Reshaping a minibinder against a response regulator

The binder covers a patch on a response regulator from Rhodocyclales, made up of one helical face and a neighboring loop region. The helix presents an arginine, several small residues and exposed hydrophobic side chains, while the loop offers a proline and an isoleucine. All structures and changes in binding described here are computational predictions, and none has been confirmed by measurement.

Target sequence, possibly a single domain of the protein: MPSPATILLVDDSRASRMLCASVMRSQRPDLNLLEAGNGEAALEILSTARPDLAVLDMNMPGISGLELAEKIRVSHPDITLALLTANVQEAIQRRAAGLGVRFFRKPIGEAVISDILQLLD

Starting binder, 67 residues: MPAKFSLEEQKEIAEYILRQAKEFARQHGVTDIDELYNKFSGLLAAISDKKLLRAFKKSLREFLESQ

At the start, the binder's opening loop and first helix lie along the target's helix, from Arg14 to Ser22. Its second helix reaches the target's Leu19, Pro107 and Ile108. Every swap is in the binder, and each round is built on and compared with the best design so far.

What happens with Pro2→Leu in the opening loop and Gly42→Thr in the second helix? The calculation strongly favors the pair. Neither original residue keeps steady contact, whereas Leu2 rests against the target's Ser22 and Val23, and Thr42 meets its Gly109. The binder's Ala3 also gains a backbone hydrogen bond to Ser22, and its Phe24 reaches the target's Pro107. The broader contact probably helps, though neither swap can be credited alone. Both are carried forward.

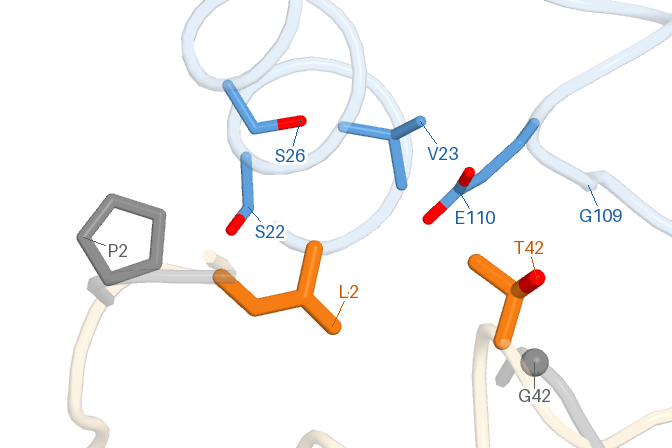
Pro2→Leu and Gly42→Thr with the target's Ser22, Val23 and Gly109, showing old side chains in gray, new ones in orange and target residues in blue. Dashes in these pictures mark polar contacts in a single prediction; the discussion ignores those that don't recur across predictions.

How does Glu12→Asp fare in the first helix? It is neither favored nor disfavored. Glutamate forms a salt bridge with the target's Arg14, while the shorter aspartate only grazes Arg14 and Ala15. The binder's Glu9 also pairs with that arginine, which may cushion the loss. Glu12 stays.

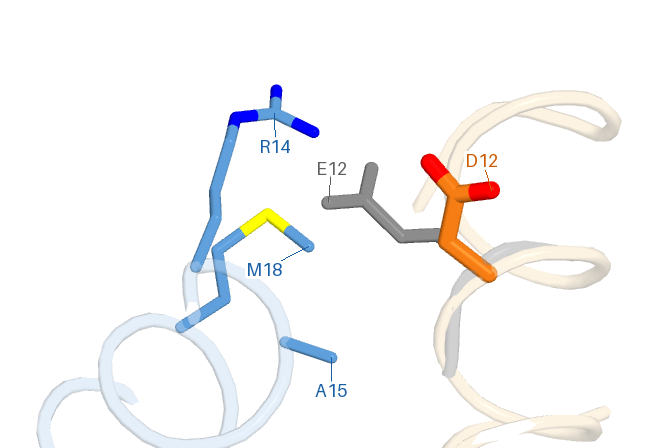
Glu12→Asp with the target's Arg14, Ala15 and Met18.

What if Glu12→Asp is joined by Phe40→Met in the second helix? This combination is disfavored. Asp12 again lacks the salt bridge, and Met40 takes over phenylalanine's contact with the target's Pro107. Since Asp12 alone made little difference, suspicion falls on methionine, whose flexible chain may suit proline less well than a flat aromatic ring does.

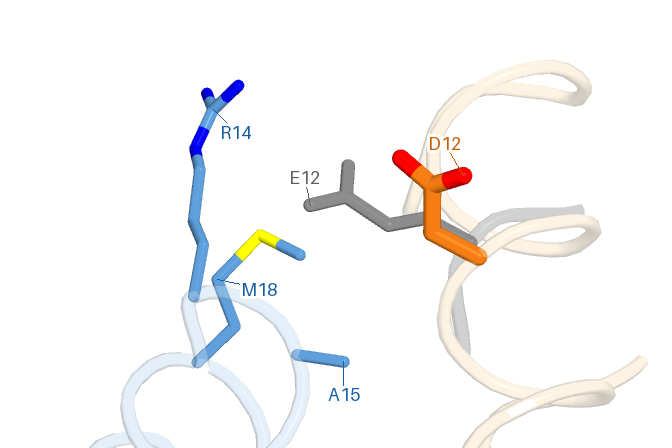
Glu12→Asp with the target's Arg14, Ala15 and Met18.

What does Leu43→Phe do in the second helix? The calculation strongly disfavors it. Both side chains touch the target's Leu19 and Ile108, so the contacts alone do not explain the drop. The rigid ring may be too bulky where the target's helix and loop meet.

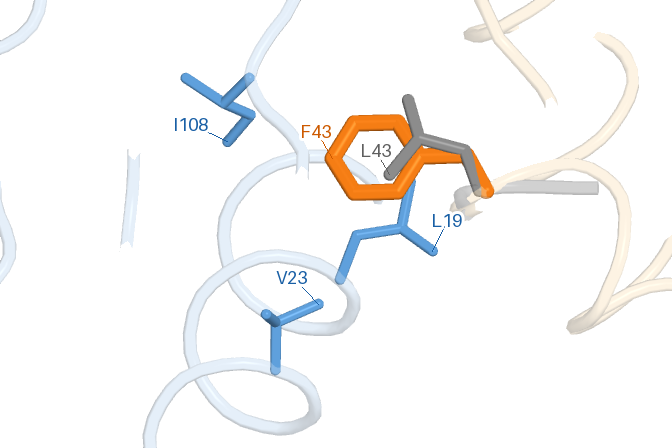
Leu43→Phe with the target's Leu19, Val23 and Ile108.

How does Leu36→Ile, earlier in that helix, compare? The prediction is essentially unchanged, and Leu36 remains. Neither isomer holds steady contact with the target. The binder's Phe24 loses touch with the target's Pro107, apparently at little cost.

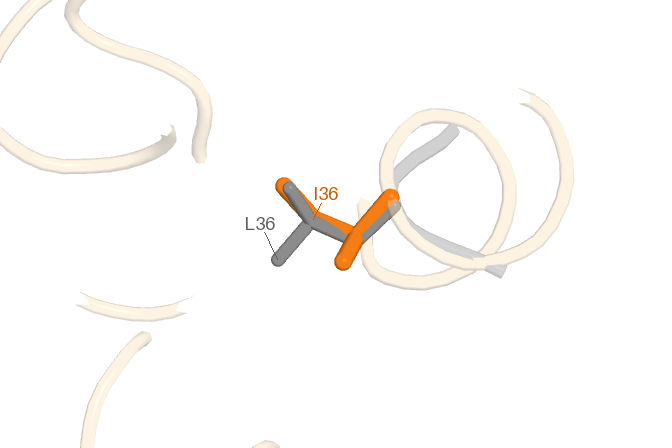
Leu36→Ile, with no target residue close enough to be drawn.

What comes of Phe40→Ile? It is disfavored by the calculation. Isoleucine still meets the target's Pro107. Elsewhere, the binder's Ile17 gains contact with the target's Leu19, and its Gln27 hydrogen-bonds to the backbone of the target's Ala86. These additions do not explain a decline, but the result fits the idea that proline prefers an aromatic partner.

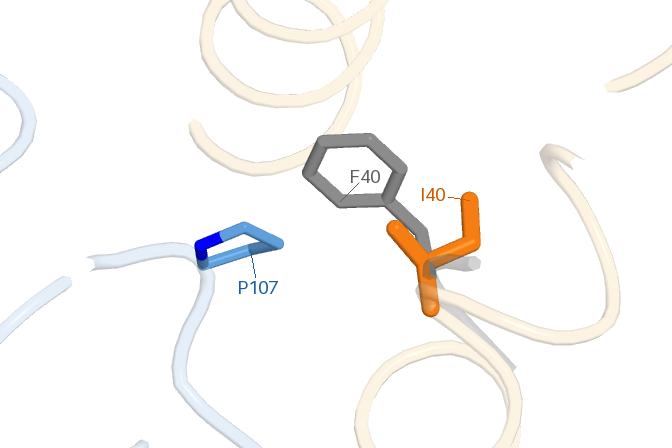
Phe40→Ile with the target's Pro107.

How does the binder respond to Met1→Tyr at its tip and Tyr16→Lys in the first helix? The pair is heavily disfavored, and the variant cannot be placed reliably on the target. Met1 only brushed the target's Ser26 and Glu110. Tyr16 covered the target's Ser13, Ala15, Ser16 and Leu19, with a hydrogen bond to Ser16. Trading that broad ring for a flexible, charged chain is the likelier cause, although the swaps are not tested separately.

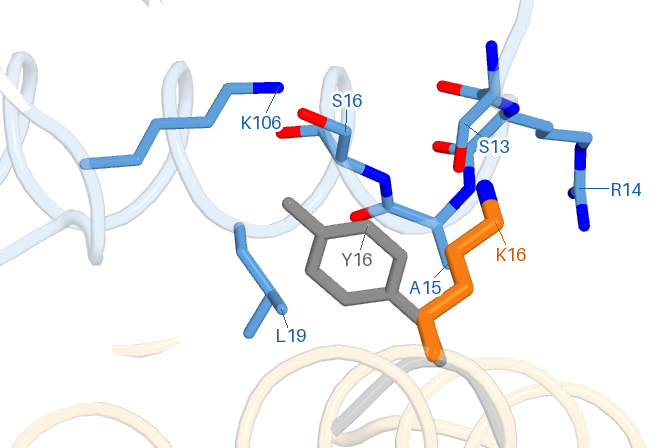
Tyr16→Lys, laid onto the earlier design's pose, with the target's Ser13, Ala15, Ser16 and Leu19.

What about Leu2→Met together with Phe40→Gln? The calculation disfavors this by a wide margin. Met2 makes only glancing contact with the target's Ser22 and Val23, where leucine sat closely. Polar Gln40 has no steady hold on Pro107, and the binder's Phe24 leaves that proline too. Contact thins in both regions, so either swap could contribute.

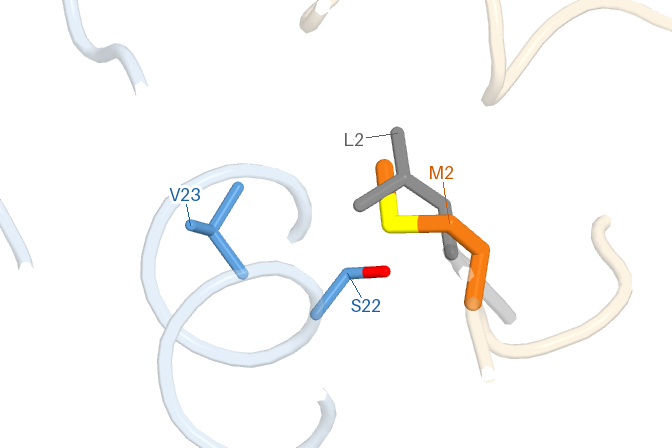
Leu2→Met with the target's Ser22 and Val23.

Where does Leu43→Gln lead? The calculation favors it, and it joins the best design so far. Glutamine keeps the contact with the target's Leu19 and replaces hydrophobic contact with Ile108 by a hydrogen bond to that residue's backbone. Its slender chain and amide tip plausibly suit a spot where a hydrophobic side chain borders exposed backbone. Meanwhile, the binder's Glu12 gains contact with the target's Met18, and its Phe24 lets go of Pro107.

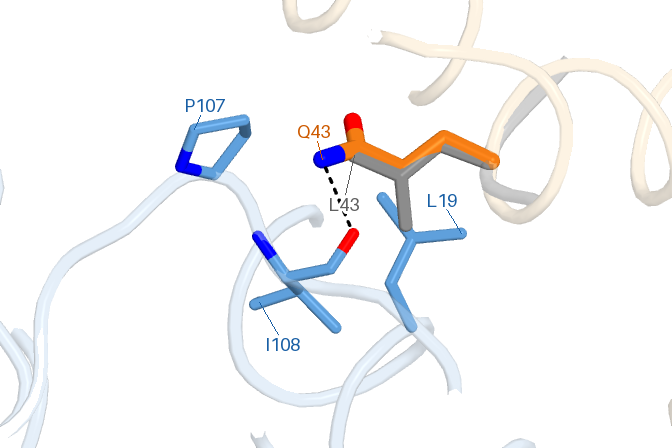
Leu43→Gln with the target's Leu19, Pro107 and Ile108.

What is the effect of Leu2→Arg combined with Lys39→Met in the second helix? The calculation shows no real preference, and neither swap is kept. Arg2 has no lasting contact with the target's Ser22 or Val23, and the binder's Ala3 loses its hydrogen bond to Ser22. Met39 lies against the target's Pro107, as lysine did. Either the loop contacts are dispensable here or methionine offsets their loss.

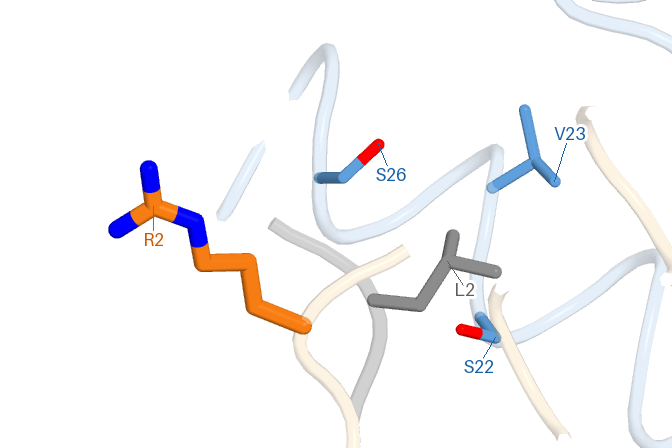
Leu2→Arg with the target's Ser22, Val23 and Ser26.

How does Met1→Gln turn out? It comes out about even, so Met1 stays. Both residues merely skim the target's Ser26, suggesting that the tip contributes little.

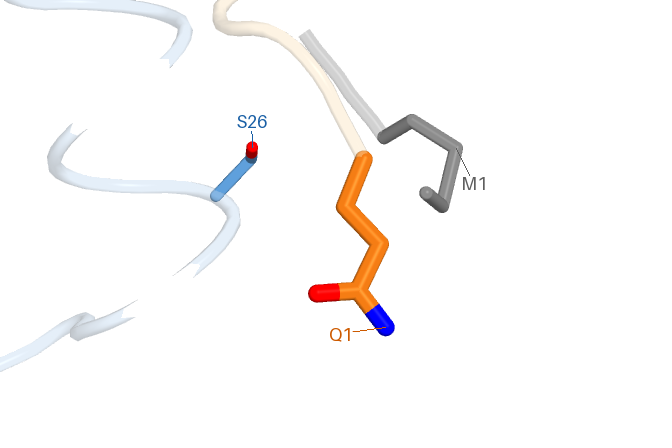
Met1→Gln with the target's Ser26.

What follows from Phe5→Leu in the opening loop plus Glu12→Ala? Together they are strongly disfavored. Leu5 fails to maintain phenylalanine's contacts with the target's Met18 and Ser22, and the binder's Ala3 loses its hydrogen bond to Ser22. Ala12 gives up both the Arg14 salt bridge and the Met18 contact, only brushing Ala15. Aspartate's earlier tolerance at position 12 points toward Phe5, but alanine also removes the charge, so the cause remains unsettled.

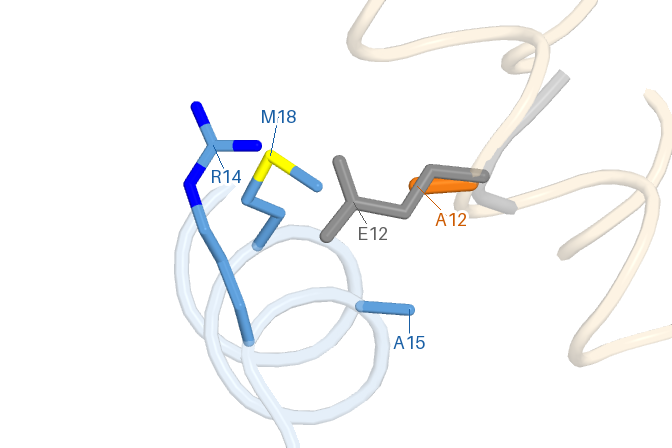
Glu12→Ala with the target's Arg14, Ala15 and Met18.

What does Glu9→Gln change in the first helix? Predicted binding is about the same, and Glu9 is retained. The neutral amide loses the salt bridge to the target's Arg14 but still touches Met18. With the binder's Glu12 in place, one acidic partner for the arginine may be enough.

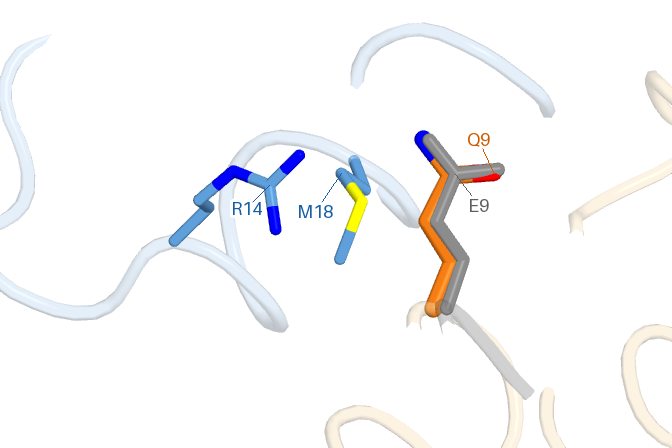
Glu9→Gln with the target's Arg14 and Met18.

How does Ile13→Trp, a turn farther along, perform? It is sharply disfavored, with no dependable bound arrangement emerging. Isoleucine nestles against the target's Met18 and Leu19 in the middle of the interface. The much larger indole probably cannot fit without pushing the helices apart.

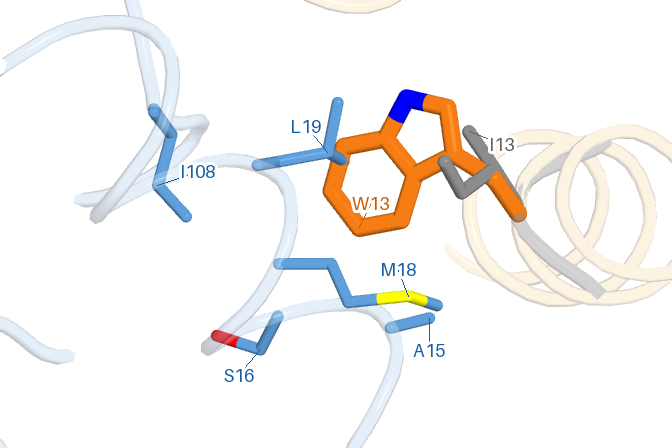
Ile13→Trp, laid onto the earlier design's pose, with the target's Ala15, Met18 and Leu19.

What is the result of Gln43→Ala? The calculation disfavors the swap. Alanine still touches the target's Leu19 but cannot hydrogen-bond to the Ile108 backbone, supporting a role for the amide. Added contact between the binder's Tyr16 and the target's Ser13 apparently does not compensate.

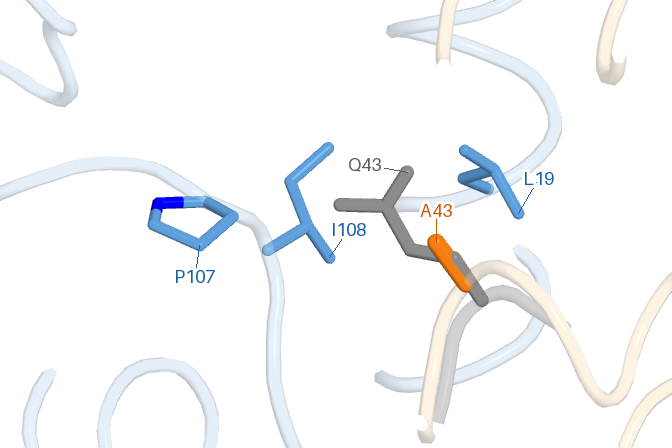
Gln43→Ala with the target's Leu19, Pro107 and Ile108.

How do Leu2→Tyr and Gln43→Met work together? They are disfavored. Tyr2 only grazes the target's Ser22 and loses Val23. Met43 touches the target's Leu19, Pro107 and Ile108 but lacks the backbone hydrogen bond, while the binder's Tyr16 again reaches the target's Ser13. The result is consistent with a preference for glutamine, though Tyr2 may share responsibility.

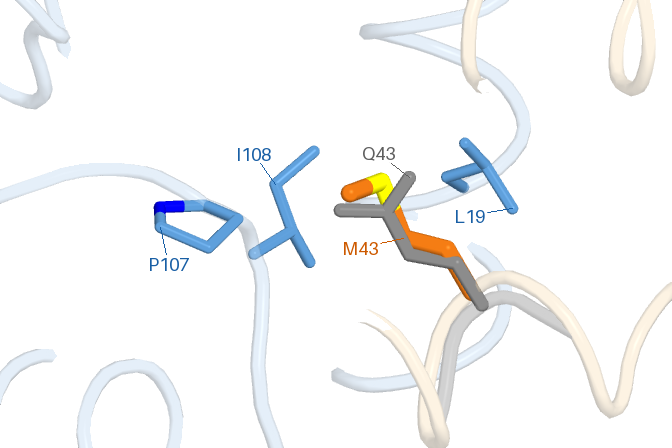
Gln43→Met with the target's Leu19, Pro107 and Ile108.

What does Phe5→Tyr bring? This swap is disfavored by the calculation. Tyrosine stays against the target's Met18 and adds a hydrogen bond to its backbone, but loses contact with Ser22. Accommodating the hydroxyl may shift the ring, costing more than the new bond returns.

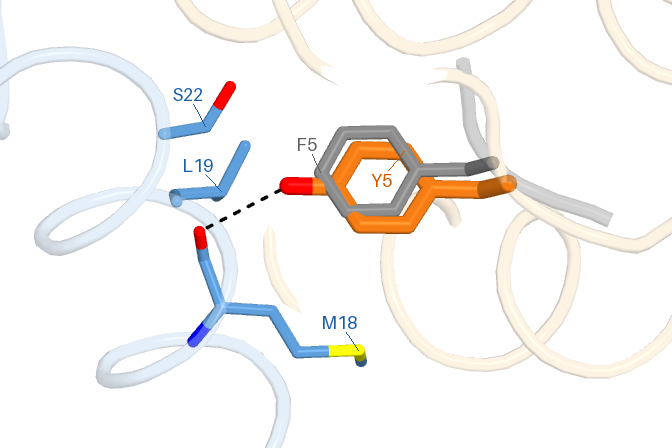
Phe5→Tyr with the target's Met18, Leu19 and Ser22.

The overall best design carries Pro2→Leu, Gly42→Thr and Leu43→Gln. The calculation strongly favors it over the start and models its interface with confidence.

Final binder: MLAKFSLEEQKEIAEYILRQAKEFARQHGVTDIDELYNKFSTQLAAISDKKLLRAFKKSLREFLESQ

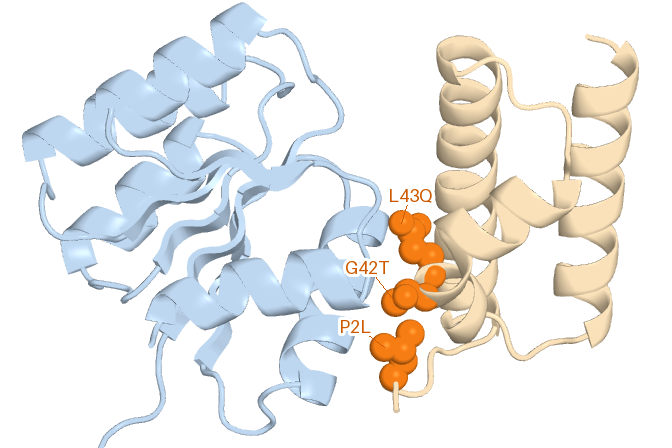
The whole final complex, with the target in pale blue, the binder in pale orange and side chains that differ from the start as orange spheres.

Along the target's helix, the predictions favor closely fitted, largely hydrophobic side chains: the binder's Phe5 against Met18 and Ser22, its Ile13 against Met18 and Leu19, and probably its Tyr16 over Ala15, Ser16 and Leu19. The target's Arg14 pairs with the binder's Glu9 and Glu12, although either salt bridge can be lost alone with little predicted effect.

At the target's loop, they favor an aromatic ring at binder position 40 against Pro107, and glutamine at position 43, touching Leu19 while hydrogen-bonding to the Ile108 backbone. At the edges, the binder's Leu2 by Ser22 and Val23 and its Thr42 by Gly109 and Glu110 are favored as a pair. Binder positions 1 and 36 tolerate the modest swaps tried alone.

The predictions argue against large rings at binder positions 13 and 43, an added hydroxyl at 5, and giving up the ring at 40 or, less certainly, at 5 and 16. On this surface, they favor a side chain whose shape and polar groups fit its spot over one that simply adds bulk or contact.